User: The target is bacterial S-adenosylmethionine tRNA ribosyltransferase.

Target sequence: MDGGARLEQAIGELLDLRRPGTTICPSEAARRVDPAEWRELMPAARAAAGRLAAAGQVEVTQGGVVVDVATARGPVRIRRPEG

Starting nanobody, numbered sequentially: EVQLVESGGGLVQPGGSLRLSCAASGFNFRFSRMYWVRQAPGKGLEWVATIAWFTGATYYVDSVKGRFTISRDNAKKSLYLQMNSLRAEDTAVYYCARGDSGDGPSYLRSPYIDYRGQGTLVTVSS

The two are predicted to dock like this:
Amino acid sequence: MDGGARLEQAIGELLDLRRPGTTICPSEAARRVDPAEWRELMPAARAAAGRLAAAGQVEVTQGGVVVDVATARGPVRIRRPEG
Amino acid sequence: EVQLVESGGGLVQPGGSLRLSCAASGFNFRFSRMYWVRQAPGKGLEWVATIAWFTGATYYVDSVKGRFTISRDNAKKSLYLQMNSLRAEDTAVYYCARGDSGDGPSYLRSPYIDYRGQGTLVTVSS
């Protein structure tokens, strides 16, 4: 399993613990994968969130509004898709 | 509206097997944590099994581990419980349930149920 797939798995594991409408930060996924060097994983964690969102498996938000992680500037949150 | 319809219950001898099914509609089944719970005659609800929505991870009450298997088919919006090596203490009405009111690992094993079906009766008797 490559490093991007590990970060996608970590996002899913964290979201499985959340109720609808609550969010996680990409740093939670990065810390789950490598607590010592998680900051180096942050670009990859953001990219993993983007891939999951493109696949319809998560939503990426800023200020509660769904955004495209590829064009969003600044911190993002990740959540279970609303349905 | 949310609907959960259980089927597959019946009378079975100890050591026997049954497969329960649950048809879900009116909510986004794919993104929902799902549960089986049961109620023995004159008792409260008991959590039996959970299946996570993203990873598909499964969790079981200790009394059914190794005998019961929870599974889901998101395309069919269906939840299943394969019950093997049934015992008299497994006699209960079994409910398919959705629980959405809590966070954290404790809710994987102790759901707050917001919807459940009408139930399907499983009787294990000689």
């Amino acid at each position: 399993m490559d490093g991007g797939a590990r970060l996608e798995q970590a996002i899913g594991e964290l979201l499985d613990l959340r109720r609808p409408g609550t969010t996680i930060c990409p740093s939670e996924a990065a810390r789950r994968v490598d607590p010592a060097e998680w900051r180096e994983l942050m670009p990859a964690a953001r990219a993993a969130a983007g891939r999951l969102a493109a696949a319809g498996q998560v939503e990426v938000t800023q200020g509660g509004v769904v955004v495209d992680v590829a064009t969003a500037r600044g911190p993002v949150r990740i959540r279970r898709p609303e349905g | 509206e949310v609907q959960l319809v259980e089927s597959g219950g019946g009378l079975v001898q100890p050591g026997g097997s049954l497969r329960l099914s649950c048809a879900a509609s009116g909510f986004n089944f794919r993104f929902s944590r799902m549960y089986w719970v049961r109620q023995a005659p004159g008792k409260g609800l008991e959590w039996v099994a959970t299946i996570a929505w993203f990873t598909g991870a499964t969790y079981y009450v200790d009394s059914v581990k190794g005998r019961f298997t929870i599974s889901r088919d998101n395309a069919k919006k269906s939840l299943y419980l394969q019950m093997n090596s049934l015992r008299a203490e497994d006699t209960a009405v079994y409910y398919c349930a959705r629980g959405d009111s809590g966070d954290g690992p404790s809710y994987l094993r102790s759901p707050y149920i917001d919807y459940r079906g009408q139930g399907t009766l499983v009787t294990v008797s000689s």

Advisor: All structures and outcomes here are computed predictions, untested by experiment.

User: Tell me if F31M with T55H in the binder compromises binding.

Advisor: Yes, predicted binding is severely compromised. In the parent, the best design so far, Phe31 rests on target Arg80 and Pro81, while Thr55 hydrogen-bonds to target Asp16. The variant cannot be placed reliably, and either substitution could be responsible.

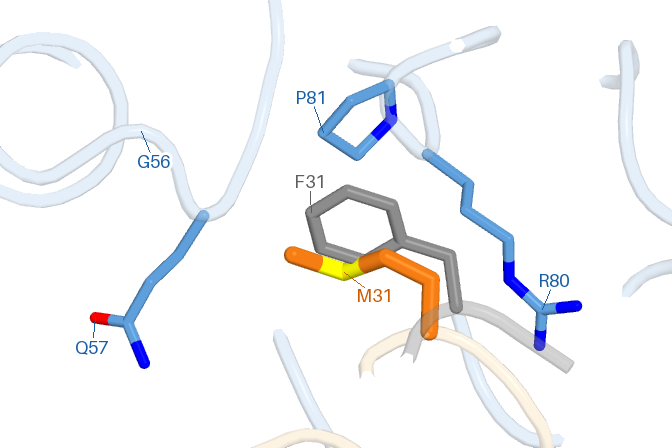
F31M near target Arg80 and Pro81, with the old side chain gray, the new one orange and target residues blue. Dashes in these pictures mark polar contacts in a single prediction; the description keeps to bonds found in a majority of the models.

User: Compare the F31L, P105G variant with the parent: which binds more tightly?

Advisor: The parent is predicted to. Binder Leu31 keeps the backbone hydrogen bond and packing at target Arg80, but Gly105 gives up proline's light touch on target Leu17. Binder Asp103 and Leu108 also stop packing against target Arg18 and Leu17, respectively, perhaps because glycine loosens CDR3.

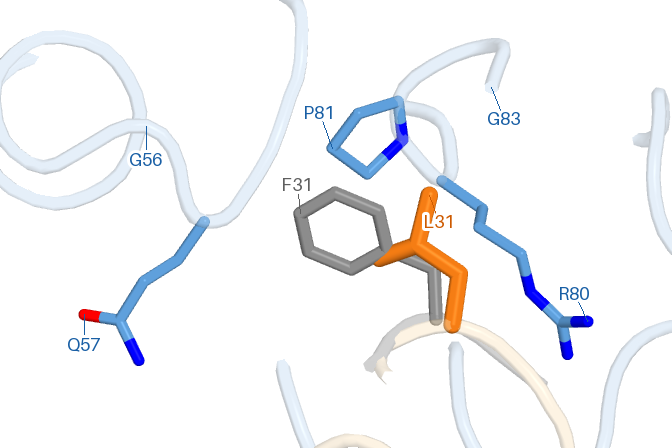
F31L near target Arg80 and Pro81.

User: How does binding shift, if at all, with A52I and W53M?

Advisor: It shifts sharply downward in the prediction. The parent's Ala52 sits against target Asp16, and its Trp53 spans target Leu15, Arg80 and Pro81. No dependable pose remains: isoleucine may crowd its site, or methionine may fail to replace the broad ring.

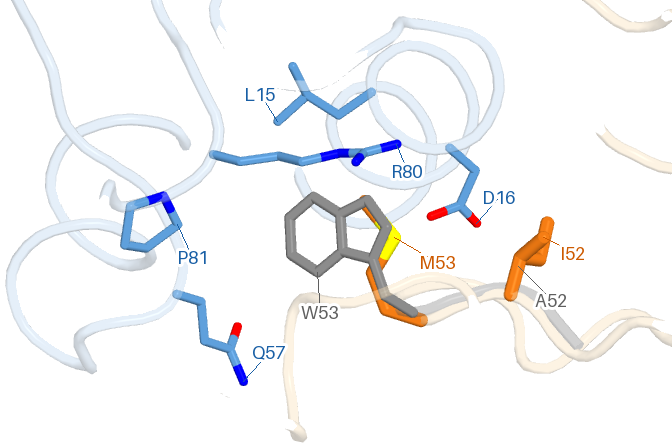
W53M and A52I near target Leu15, Asp16, Arg80 and Pro81.

User: Your verdict on F54R with G102T: a help, a hindrance, or neither?

Advisor: A large predicted hindrance. The parent's Phe54 lies against target Gly12 and Leu52, while its Gly102 only grazes target Arg19. The variant's placement is uncertain. A charge plausibly suits that nonpolar patch poorly, though F54R is not tested alone.

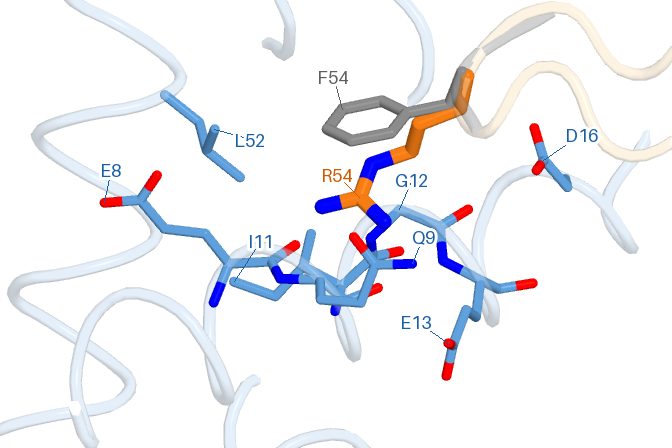
F54R laid onto the parent's pose, near target Gly12, Asp16 and Leu52.

User: True or false: N28Y with D103E would boost affinity.

Advisor: False; computed affinity falls steeply. Binder Tyr28 packs against target Glu82 and Gly83, which asparagine only brushes. Binder Glu103 gains a salt bridge to target Arg19 but loses aspartate's hydrogen bond to that residue's backbone. The shorter acid may fit better, but the contacts do not readily explain so large a drop.

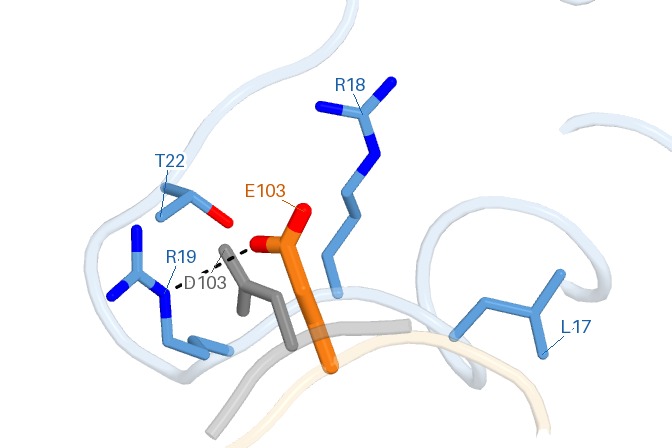
D103E near target Arg18 and Arg19.

User: Tell me if R33H with Y107S compromises binding.

Advisor: It doesn't; it strengthens predicted binding, and both substitutions carry forward. Binder His33 keeps the hydrogen bond to the backbone of target Asp16 and adds packing there. Removing arginine probably also relieves repulsion from target Arg80. Binder position 107 makes no lasting contact either way, though an indirect contribution is possible.

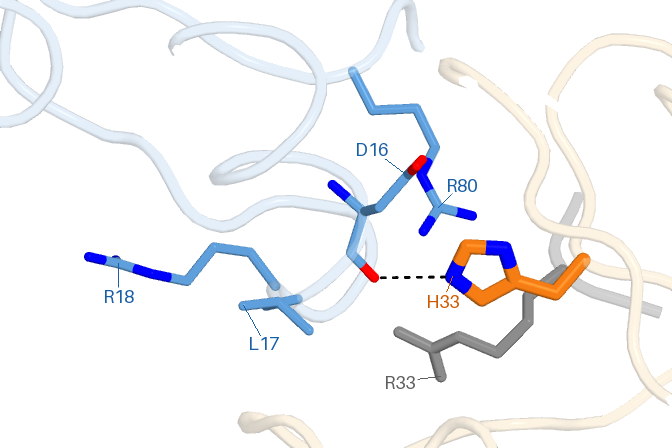
R33H near target Asp16 and Arg80.

User: Which binds more tightly, the F31G, L108V variant or the new parent?

Advisor: The parent, by a wide predicted margin. Glycine removes the ring lying on target Arg80 and Pro81, and valine shortens the side chain reaching target Leu17. Lost nonpolar surface may explain why no convincing pose emerges.

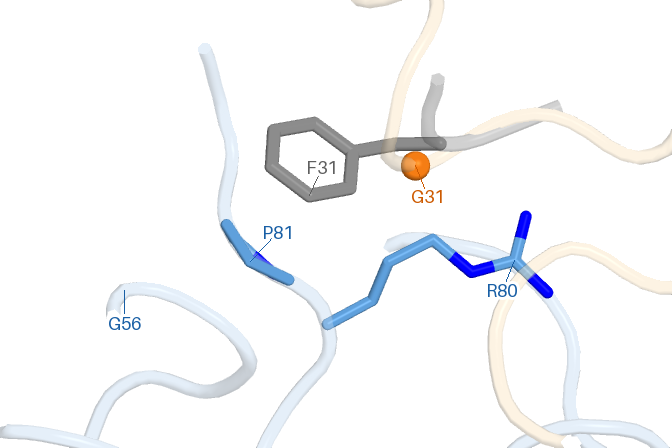
F31G near target Arg80 and Pro81.

User: How does binding shift, if at all, with F31D and G104F?

Advisor: Modelled binding shifts far downward. Binder Asp31 retains the backbone hydrogen bond to target Arg80 but none of the ring's packing. Binder Phe104 loses glycine's backbone pairing with target Leu17, and hydrogen bonds to the backbones of target Arg19 and Glu82 also disappear. The loop may need glycine's small size to approach closely.

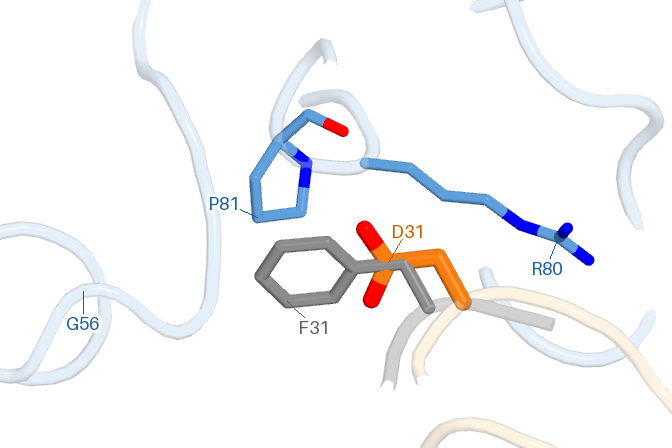
F31D near target Arg80 and Pro81.

User: Is P105E with S106E a help, a hindrance, or neither?

Advisor: A predicted help, and this becomes the parent. Binder position 105 still only skims target Leu17, and position 106 still has no stable contact. Binder Leu108 loses its packing and Asn28 a hydrogen bond, so contacts do not explain the gain. Longer-range attraction to target Arg18 and Arg19 is one possibility.

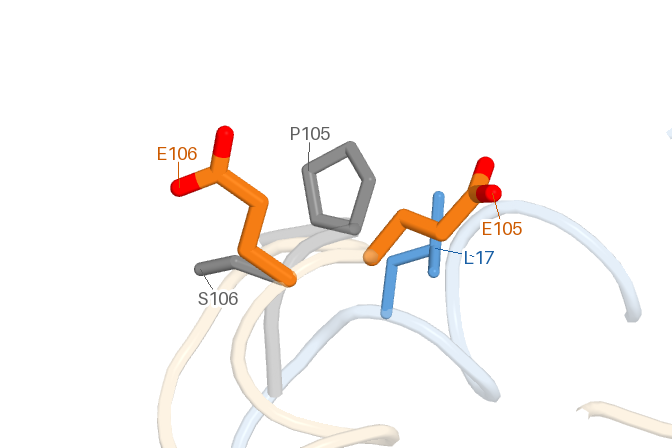
P105E and S106E near target Leu17.

User: True or false: A52G with E105P would boost affinity.

Advisor: False; expected affinity drops greatly. Without its methyl group, binder position 52 hardly reaches target Asp16. The restored proline packs against target Leu17 and binder Phe54 gains target Gln57, but these apparently cannot offset losing the methyl, the charge, or both.

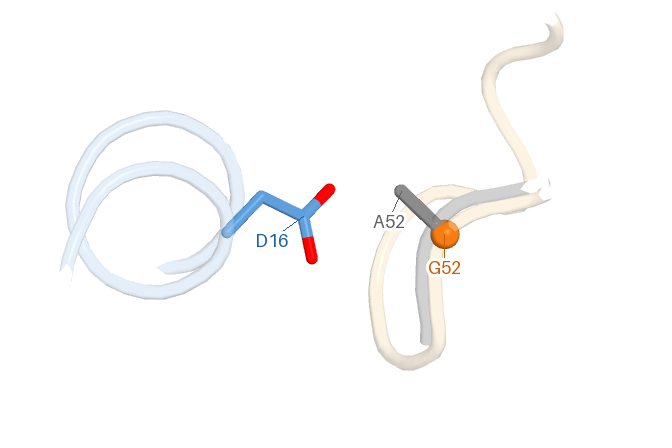
A52G near target Asp16.

User: Tell me if N28Y with H33E compromises binding.

Advisor: Yes, heavily, according to the prediction. The parent's Asn28 lightly touches the target's C-terminus, while its His33 holds target Asp16. The variant has no trustworthy pose; glutamate beside that aspartate could be repulsive.

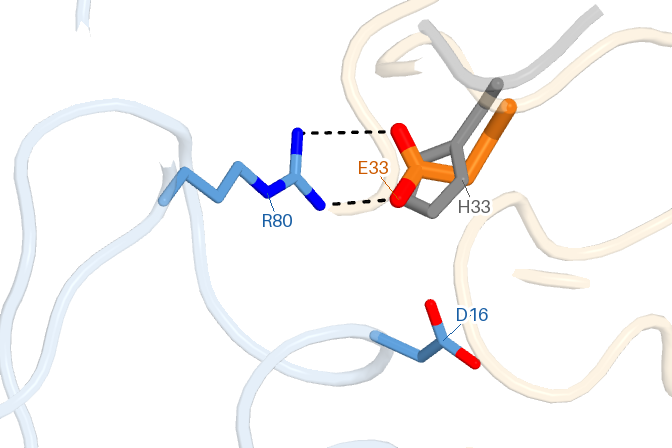
H33E near target Asp16 and Arg80.

User: Compare the D103Y, L108F variant with the parent: which binds more tightly?

Advisor: The parent does, as modelled. Binder Tyr103 forfeits aspartate's salt bridge and hydrogen bond with target Arg19. Binder Phe108 packs more fully against target Asp16 and Leu17, but binder Trp53 loses target Leu15. The added packing seems a poor trade.

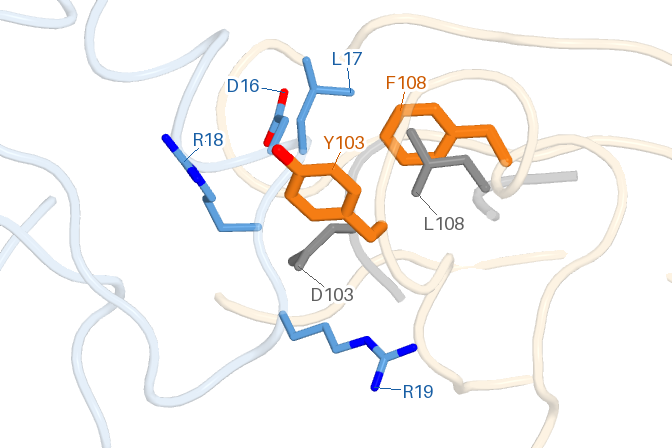
D103Y and L108F near target Asp16, Leu17 and Arg19.

User: How does binding shift, if at all, with H33N and D100E?

Advisor: Strongly downward, by prediction. Binder Asn33 keeps the hydrogen bond to target Asp16 without histidine's packing. Binder Glu100 leaves target Pro20 and merely grazes target Arg19. Although binder Leu108 regains packing, binder Asp103 loses both polar links to target Arg19, suggesting a displaced loop.

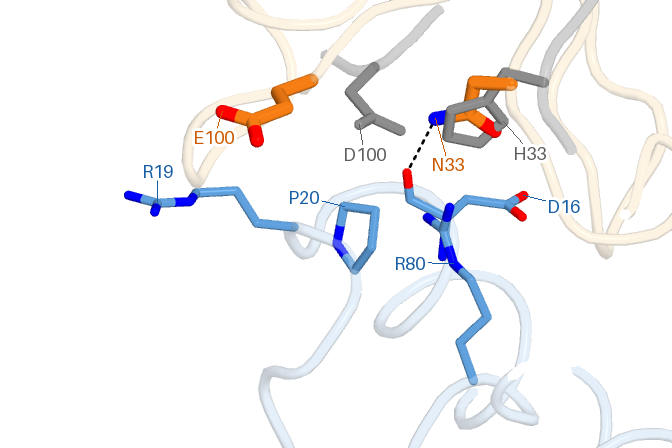
H33N and D100E near target Asp16, Arg19 and Pro20.

User: Your verdict on N28S with H33Y: help, hindrance, or neither?

Advisor: A major hindrance to computed binding. Serine replaces a marginal contact, while tyrosine replaces the histidine nestled against target Asp16. The larger ring may not fit, but without a reliable pose that remains a guess.

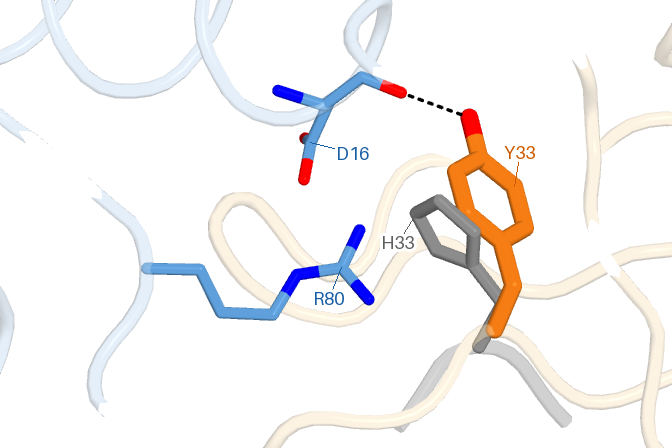
H33Y near target Asp16 and Arg80.

User: True or false: W53N with E105F would boost affinity.

Advisor: False; predicted affinity plunges, and the pose is unresolved. Small, polar asparagine is unlikely to cover target Leu15, Arg80 and Pro81 as tryptophan does. This step also removes the binder's acid near target Leu17, so the blame may be shared.

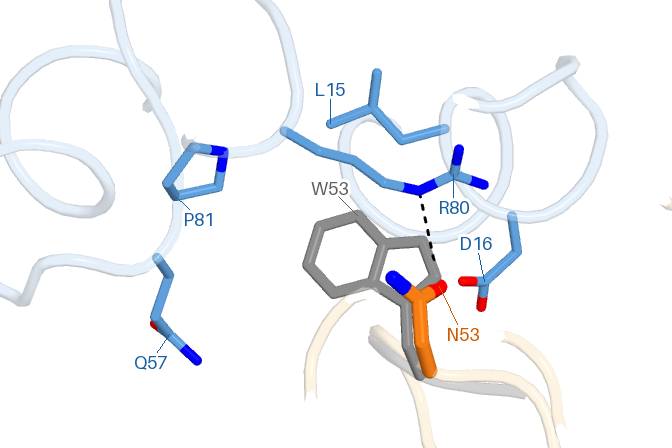
W53N near target Leu15, Arg80 and Pro81.

User: Tell me if S101V with G102P compromises binding.

Advisor: Yes, modelled binding weakens. Both positions touch the target only lightly, before and after. However, binder Asp103 and Gly104 lose their hydrogen bonds to the backbones of target Arg19 and Leu17, even as binder Leu108 regains packing. The stiffer residues may bend CDR3 out of register.

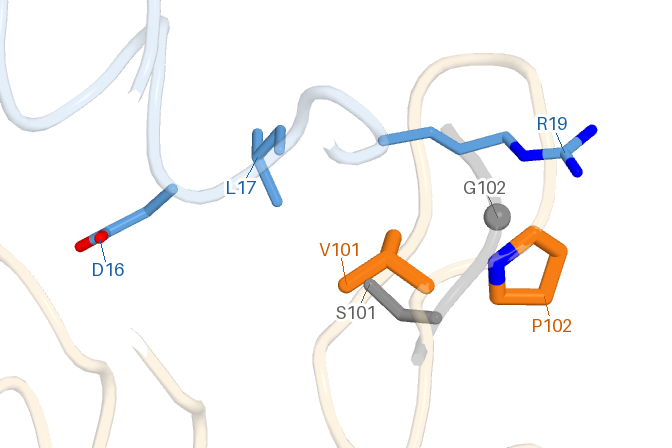
S101V and G102P near target Asp16, Leu17 and Arg19.

User: Which binds more tightly, the R30K, A52G variant or the parent?

Advisor: The parent is expected to, by far. Binder Lys30 loses arginine's faint contact with target Ala55, Gly56 and Gln57. Binder Gly52 again loosens from target Asp16 while binder Phe54 picks up target Gln57. Both steps containing A52G fare badly, which implicates it without isolating it.

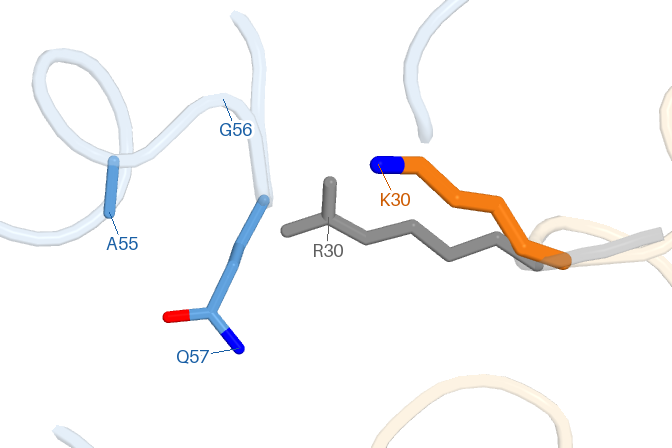
R30K near target Ala55, Gly56 and Gln57.

User: How does binding shift, if at all, with G99A and S101D?

Advisor: Predicted binding shifts upward, and both substitutions stay. Where serine only brushes target Arg19 and Pro20, binder Asp101 forms a salt bridge with target Arg80. Binder Arg30 also gains a hydrogen bond to the backbone of target Gly56. The charge pair is a plausible cause, though binder Ala99, like glycine making no steady contact, may help shape the loop.

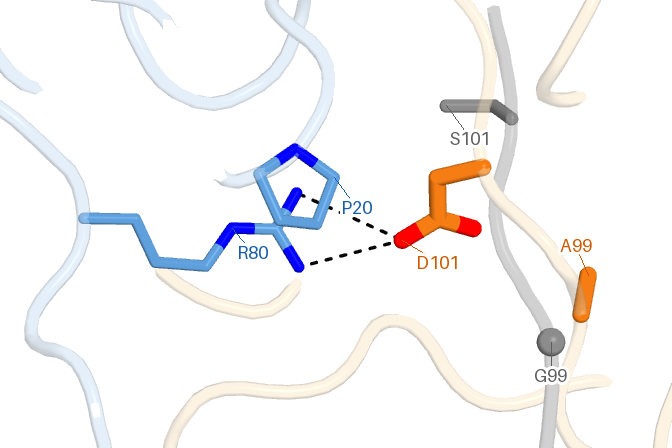
S101D and G99A with target Pro20 and Arg80.

User: Which design is best overall?

Advisor: The one carrying R33H, G99A, S101D, P105E, S106E and Y107S, predicted to bind far better than the start, with a confidently modelled interface.

Its sequence: EVQLVESGGGLVQPGGSLRLSCAASGFNFRFSHMYWVRQAPGKGLEWVATIAWFTGATYYVDSVKGRFTISRDNAKKSLYLQMNSLRAEDTAVYYCARADDGDGEESLRSPYIDYRGQGTLVTVSS

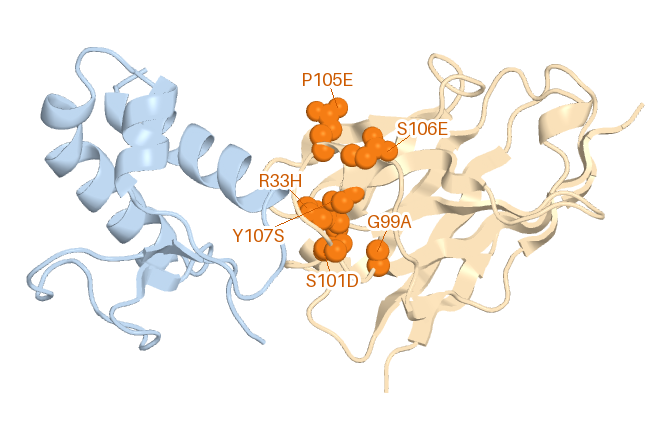
The final complex, with the target pale blue, the binder pale orange and side chains that differ from the start as orange spheres.

User: What does this target want from a binder?

Advisor: The predictions favor aromatic side chains at binder positions 31 and 53, covering target Arg80 and Pro81, and at 54, against target Gly12, Leu52 and Val58. Around target Asp16, they favor the binder's compact His33 ring, Ala52 methyl and hydrogen-bonding Thr55.

In CDR3 they favor short acids, with binder Asp101 facing target Arg80 and binder Asp103 facing target Arg19, plus Gly104 for backbone pairing with target Leu17. Glutamates at binder positions 105 and 106 help as a pair, without firm contacts.

Because substitutions come in pairs, individual preferences are inferences. The predictions argue against replacing the aromatics, resizing binder Ala52, putting a charged or bulkier residue at binder position 33, and disturbing CDR3's hydrogen bonds to the target backbone.